Biochemist: The target is a DUF1284 domain-containing protein from uncultured Tateyamaria sp.: MTVRLRAHHLLCVLTYVGKGYNSDFVFNLDGIASRLSDGEDVQIVEGPDDICAPLLERGDGHCLADRVRWRDRIAQGQVASALGCPVATGDTLTLGAVRLANLRSAYTTQRVSGACGGCQWRSLCATVAENGYRDVRLIAKSSTPTKCWET

The starting minibinder is: PPPPRRPTIRVRIKSKDFRAALLRAYERYSEEELRDFMRSLFGFPLGDEDDVTEEEFRETAEGLDNSDYVMPLEITPEGLRRIAELLQ

This is the structural model for those sequences.
């Protein structure tokens, strides 16, 4: 099983604390966070992903907007820089403990902030990072490092 | 069905240089020119809804790290040419 994520959602899952657009969205994202915490792989996709699914079922086309795709391209560049490996559409990666720590560090030091331009959740995510990610629901269950090319 | 995405090439550009190019585009371009630049840069199909606003563009550019960190990007040849022009 593989969680399908668009690139800028890699940043959203780092700071997820059980809040979102509505209860269906939160229920779905809690499930995704649990799967990722258990070490399930991520496939980078274009357009609507597994996080978007409840919004699309309600007819919300937000995930198709040019501004969302623009964020994805910025996120691919910034996340690839932070991880030291490519993060392109079609790539598969695992969010293990080392990689999560590296991405959270990059978020805390604002190294990946360009990908969050125009995001309505930006101030909440900033508060989570200032709190040291205390209440996040994505927590790697293994301390074994993973690498970008582990496929 | 949406039109095909325009071909891209892989480039490596310093975050500070990409940041500078975007900020100069914000400074020089009208809203319509900025929108055209954004679509040409990554090769997105034309005609999609919900364009990036001038404010969102500025926030993105200001959020890019002003550092020598290298960003791998997939951009169009026209986008690369426009970046080069903005940086001179």
């Amino acid at each position: 099983m593989t969680v399908r994520l668009r690139a800028h959602h890699l940043l959203c899952v780092l700071t997820y604390v059980g809040k979102g657009y509505n209860s269906d969205f939160v229920f779905n994202l809690d499930g995704i966070a649990s799967r990722l915490s258990d070490g399930e792989d991520v496939q980078i996709v274009e357009g609507p992903d597994d996080i978007c699914a409840p919004l699309l079922e309600r007819g919300d086309g937000h995930c198709l907007a040019d501004r969302v795709r623009w964020r994805d391209r910025i996120a691919q560049g910034q996340v690839a820089s932070a991880l030291g490996c490519p993060v392109a559409t079609g790539d598969t990666l695992t969010l293990g403990a080392v990689r999560l720590a590296n991405l959270r560090s990059a978020y805390t030091t604002q190294r990946v902030s360009g990908a969050c331009g125009g995001c309505q959740w930006r101030s909440l995510c900033a508060t989570v990072a200032e709190n040291g990610y205390r209440d996040v629901r994505l927590i790697a269950k293994s301390s074994t490092p993973t690498k970008c090319w582990e496929t | 069905p949406p039109p095909p995405r325009r071909p891209t090439i892989r480039v490596r550009i310093k975050s500070k240089d990409f940041r500078a190019a975007l900020l100069r585009a914000y400074e020089r371009y009208s809203e319509e020119e900025l929108r055209d630049f954004m679509r040409s840069l990554f090769g997105f199909p034309l005609g999609d809804e919900d364009d990036v606003t001038e404010e969102e563009f500025r926030e993105t550019a200001e959020g890019l790290d002003n550092s020598d960190y290298v960003m791998p990007l997939e951009i169009t040849p026209e986008g690369l040419r426009r970046i080069a022009e903005l940086l001179q």

Structural biologist: All structures and binding effects here are model predictions, and experiments might show something different.

Biochemist: What does D51E/E56K do to the binder?

Structural biologist: It comes out behind in the prediction. In helix 3, E56 forms a salt bridge with target R67 and rests on G118; lysine loses both. Loop residue 51 escapes the like charge of target D66, but that probably cannot offset placing a positive charge near arginines.

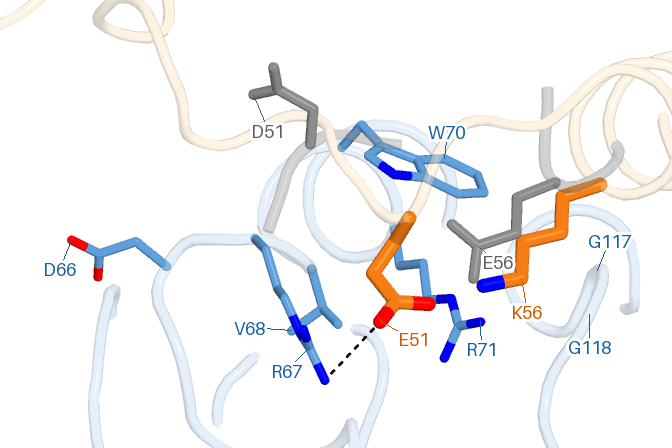
D51E/E56K near target R67, W70 and R71, with old side chains gray, new ones orange and target residues blue. Here and below, any dashes link polar atoms that lie close in one sampled model; the discussion ignores those that don't recur across predictions.

Biochemist: And F44G/T60F, from the same starting sequence?

Structural biologist: Predicted affinity decreases sharply. Glycine removes a loop ring that covers target R69, W70 and R73. In helix 3, phenylalanine keeps threonine's contacts with target W70 and I74 but loses G114. Lost packing and added bulk could both contribute.

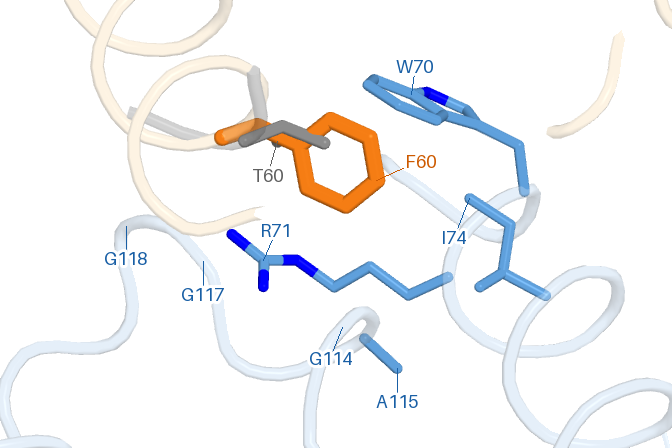
T60F with target W70, I74 and G114, the old binder overlaid on the new pose.

Biochemist: How does L64T/P72S fare?

Structural biologist: It is a poorer predicted binder. Loop residue 64 trades packing against target Q78 for a hydrogen bond, while residue 72, in strand 2, loses its hold on target A80. Nonpolar contact may be worth more here.

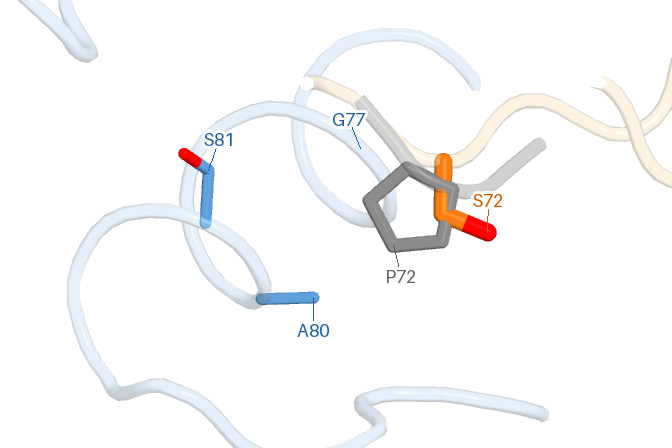
P72S beside target G77, A80 and S81.

Biochemist: What about T60K/L64T?

Structural biologist: That is predicted to weaken binding greatly. Lysine still touches target W70 and bonds to the G117 backbone, but it leaves I74 and approaches R71, probably meeting repulsion. Threonine 64 also loses target Q78.

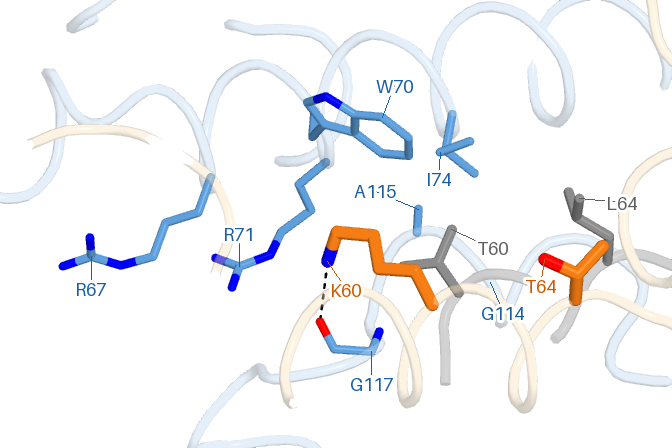
T60K/L64T near target W70, R71, I74 and G117.

Biochemist: What happens with F42L/E56Q?

Structural biologist: It is predicted to be harmless, with no clear gain, so the parent sequence stays. In helix 2, leucine keeps target W70 and R73 but misses I74. Glutamine replaces the salt bridge with hydrogen bonds to the backbone of target R67 and G117, which may compensate.

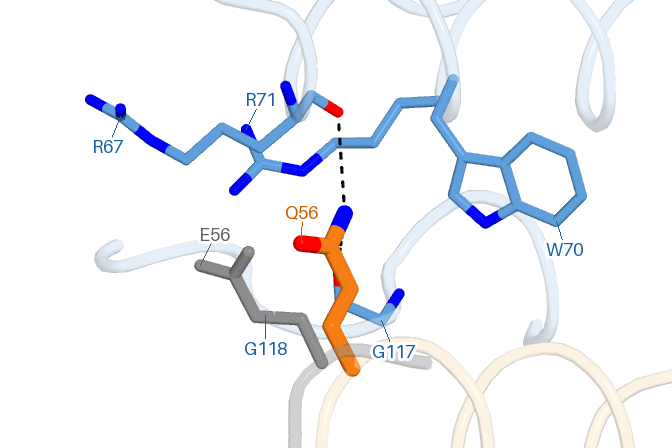
E56Q among target R67, W70 and G117.

Biochemist: And E49L/E56R?

Structural biologist: It comes out far behind in the prediction, and the binder has no reliable placement, so new contacts cannot be read. Loop residue E49 only grazes target D66 in the parent sequence, making charge reversal at 56, opposite target R67, the likelier cause.

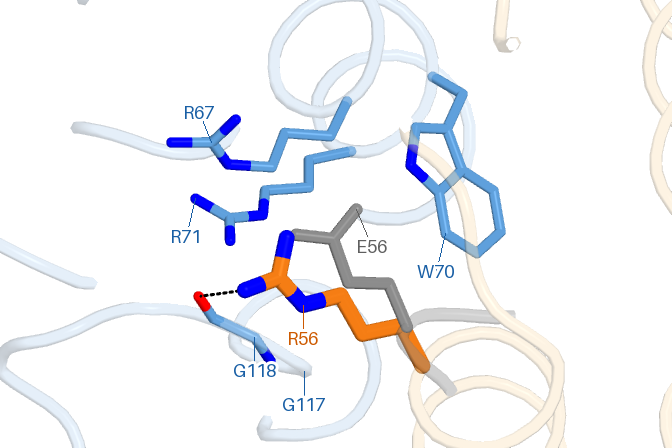
E56R with target R67, W70 and R71.

Biochemist: What does P45K/T60S do?

Structural biologist: Predicted affinity is about unchanged, and the parent sequence is kept. Loop position 45 contributes little contact with either side chain. Serine loses threonine's packing but hydrogen-bonds to target W70 and the G114 backbone, suggesting that a small hydroxyl residue suits position 60.

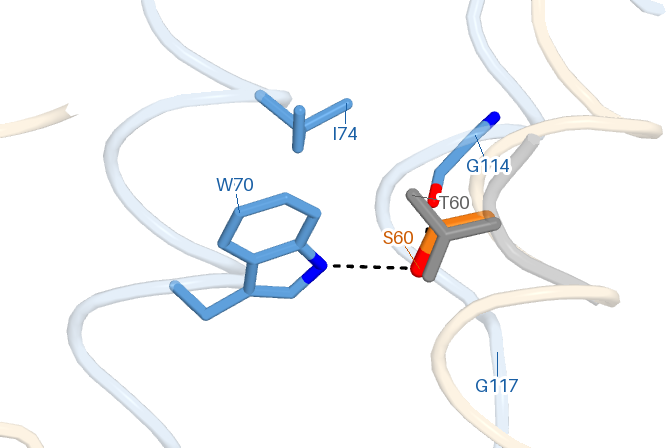
T60S beside target W70, I74 and G114.

Biochemist: How about F42W/F44Y?

Structural biologist: The pair is predicted to be harmful. Tryptophan keeps the contacts of F42 with target W70, R73 and I74. Tyrosine stays on target R69 and hydrogen-bonds to R73, but no longer covers W70, which may be the cost.

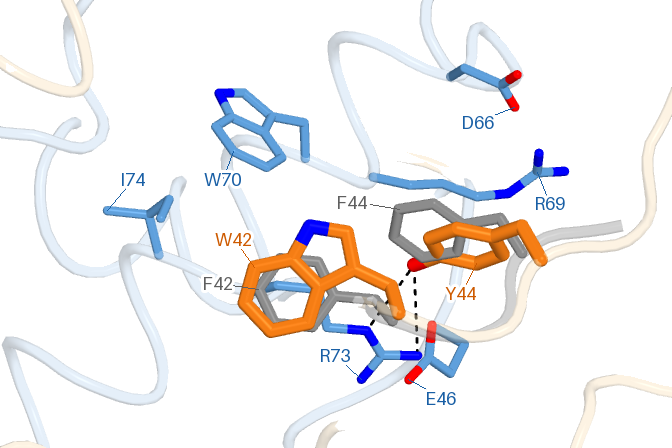
F42W/F44Y around target R69, W70, R73 and I74.

Biochemist: What comes of V70E/L73Y?

Structural biologist: It comes out ahead in the prediction and becomes the parent sequence. Both sit in strand 2. Where leucine hardly reaches the target, tyrosine packs against target I74 and G77 and hydrogen-bonds to the I74 backbone. Lacking a side chain, G77 plausibly leaves room for a ring. Residue 70 keeps its backbone bond to target S81, so tyrosine is the likelier contributor, though it is not isolated.

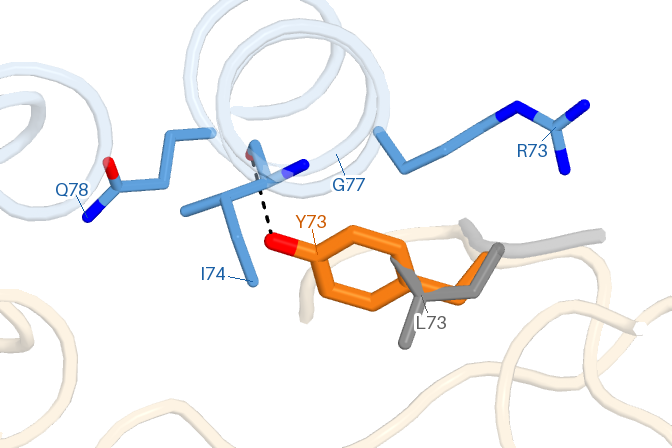
L73Y beside target I74, G77 and Q78.

Biochemist: On that parent sequence, what does L64F/M71Q do?

Structural biologist: Predicted affinity decreases. Phenylalanine extends from target Q78 to I74 and G77, while glutamine, in strand 2, loses methionine's contacts with Q78 and S81. The binder shifts, and its F18 and L41 leave target I74 and W70, respectively. Local gains may thus cost packing elsewhere.

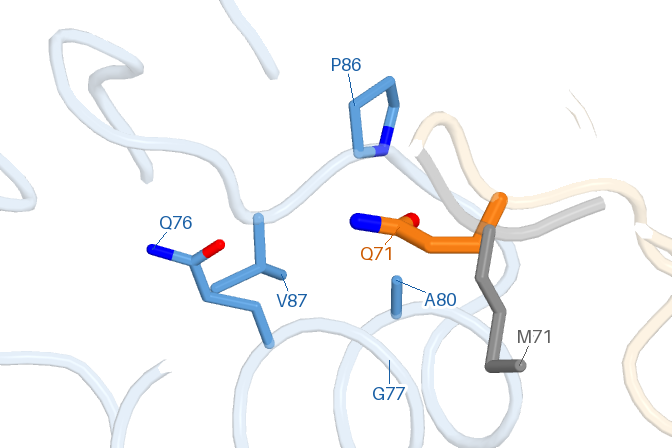
M71Q near target G77 and A80, with the old binder superimposed on the new pose.

Biochemist: And Y69W/M71Q?

Structural biologist: That is a much poorer predicted binder. Loop residue Y69 lies against target R111, a favorable partner for aromatic rings, but tryptophan only brushes it. Glutamine loses target G77, and binder Y73 loses its hydrogen bond, suggesting that this stretch fits less closely.

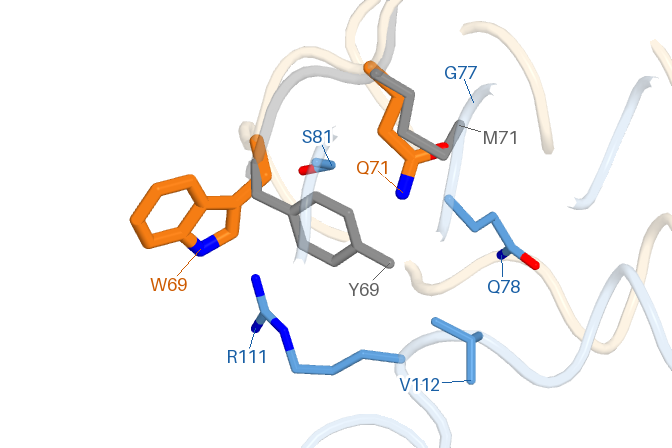
Y69W/M71Q near target G77, Q78, S81 and R111.

Biochemist: How does T60F/Y69F turn out?

Structural biologist: It is predicted to be very harmful. Residue 69 still packs against target R111, but F60 loses threonine's hydrogen bond to target W70 and its contact with I74. Binder L64 also leaves target Q78. Bulk at 60 is the likelier problem.

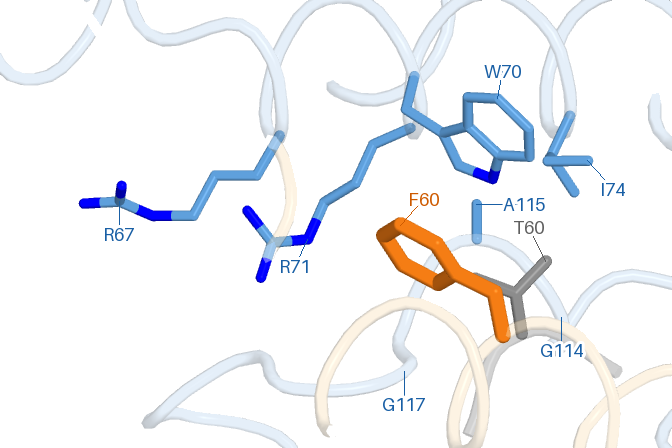
T60F among target W70, R71, I74 and G117.

Biochemist: What about M38Y/E59H?

Structural biologist: Predicted affinity decreases steeply. Residue 38, in helix 2, touches target W70 either way. In helix 3, E59 forms a salt bridge with target R122, bonds to the G118 backbone and rests on G117. Histidine loses all of that, probably because it cannot replace a carboxylate.

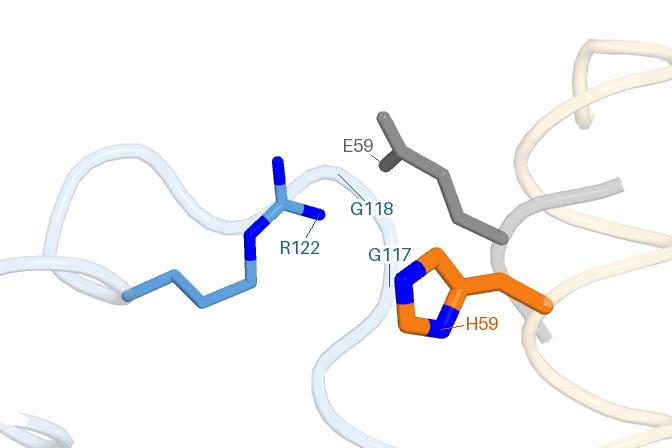
E59H near target G117, G118 and R122.

Biochemist: What is the effect of G63S/P72N?

Structural biologist: It falls far behind in the prediction. In helix 3, G63 makes a backbone hydrogen bond with target G114; serine bonds to S113 and R122 instead. Asparagine gains a backbone bond to target S81 but loses proline's packing on G77 and A80. Binder L41 and F44 also leave target W70, so the new bonds may come at the expense of overall fit.

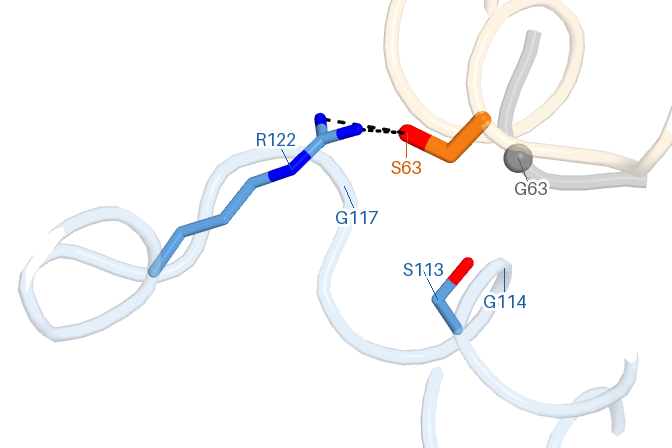
G63S beside target S113, G114 and R122.

Biochemist: And E59L/Y69H?

Structural biologist: The pair is predicted to weaken binding substantially. Leucine retains target G117 but cannot make glutamate's bonds to G118 and R122. Histidine loses tyrosine's contact with target R111. With two arginine contacts gone, either substitution could be responsible.

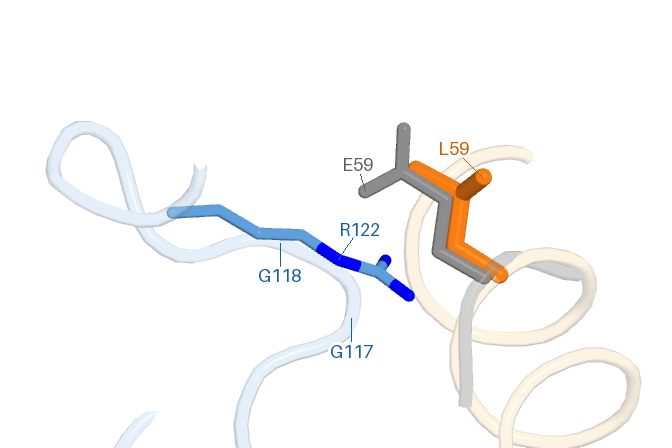
E59L near target G117, G118 and R122.

Biochemist: How does R5D/M71L fare?

Structural biologist: It is a better predicted binder and becomes the parent sequence. Loop residue R5 has no stable contact in the previous parent sequence, whereas aspartate forms salt bridges with target R69 and R73. Leucine keeps only target Q78 among methionine's partners, and binder L22 now reaches target W70. Charge matching plausibly explains the gain, though the substitutions come together.

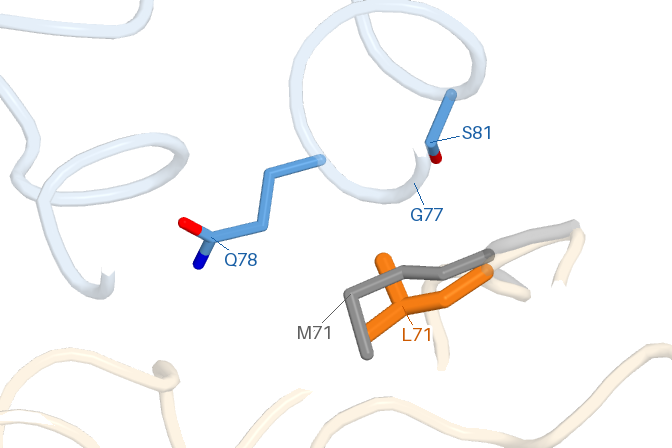
M71L beside target G77, Q78 and S81.

Biochemist: What does D5P/Y73L do from there?

Structural biologist: Predicted affinity decreases. Proline removes both salt bridges, and leucine gives up tyrosine's packing and hydrogen bond around target I74 and G77. That supports the value of these contacts without separating their shares.

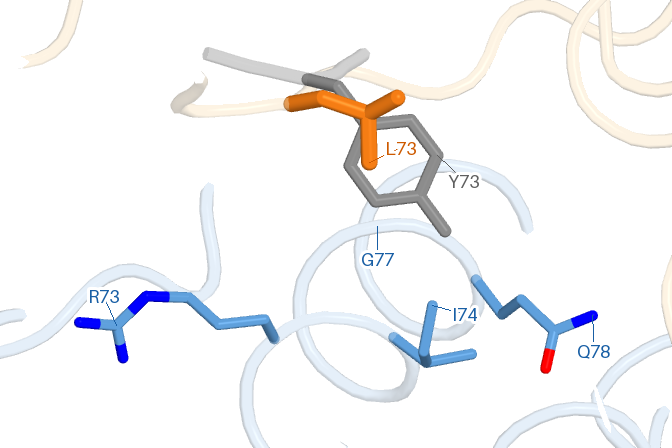
Y73L near target I74 and G77.

Biochemist: What about T60F/G63Y?

Structural biologist: It comes out far behind in the prediction. Phenylalanine again loses the hydrogen bond to target W70. Tyrosine reaches target G117 and R122 but forfeits glycine's backbone bonds to Q78 and G114. Binder L22 and L41 also leave target W70, as if the rings prevent a close approach.

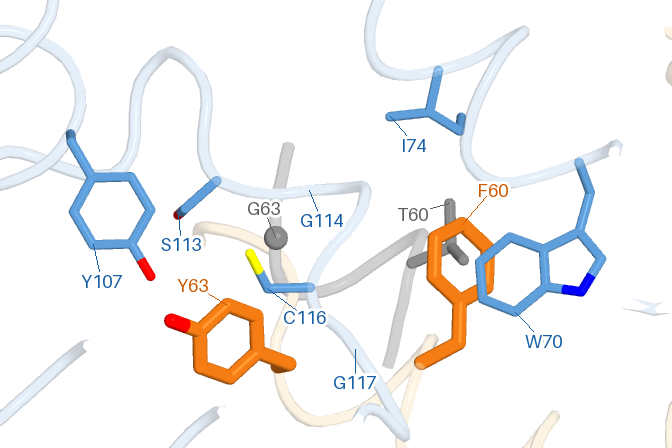
T60F/G63Y among target W70, I74, G114 and G117.

Biochemist: And E49Q/E56Q?

Structural biologist: Predicted affinity stays about level, so the parent sequence stands. Residue 49 remains peripheral. E56, which now pairs with target R71, gives way to a glutamine that bonds to the R67 backbone. Again, a neutral polar residue seems acceptable there.

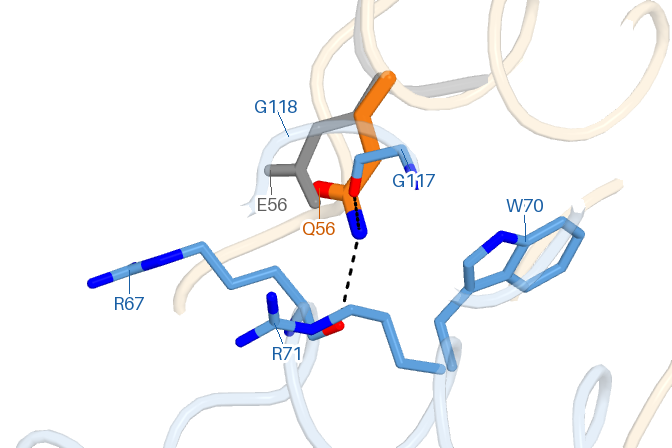
E56Q beside target R67, W70 and R71.

Biochemist: Which design is best overall?

Structural biologist: The one carrying R5D/V70E/M71L/L73Y, a far better predicted binder than the start, with a confidently modelled interface: PPPPDRPTIRVRIKSKDFRAALLRAYERYSEEELRDFMRSLFGFPLGDEDDVTEEEFRETAEGLDNSDYELPYEITPEGLRRIAELLQ

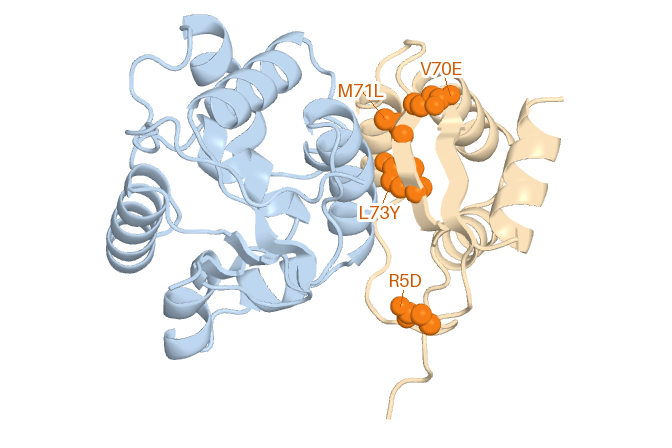
The whole final complex, with the target pale blue, the binder pale orange and side chains that differ from the start as orange spheres.

Biochemist: What does this target want from a binder?

Structural biologist: The predictions favor a hydrophobic cradle around target W70 and I74, built from binder F18, L22, M38, L41, F42, F44, V52 and F57. They favor acids facing the surrounding arginines: D5 against target R69 and R73, D50 against R67, and E59 against R122, with glutamate or glutamine at 56.

Binder position 60 appears to need threonine or serine, and 63 glycine, where helix 3 approaches the target backbone. Farther along, the favored arrangement has binder Y69 on target R111, leucines 64 and 71 on Q78, P72 on A80, and Y73 over I74 and G77.

Since every variant pairs two substitutions, these preferences are inferences. They argue against positive charge at 56 or 60, bulk at 60 or 63, losing the acid at 59, and polar replacements at 64, 71 or 72.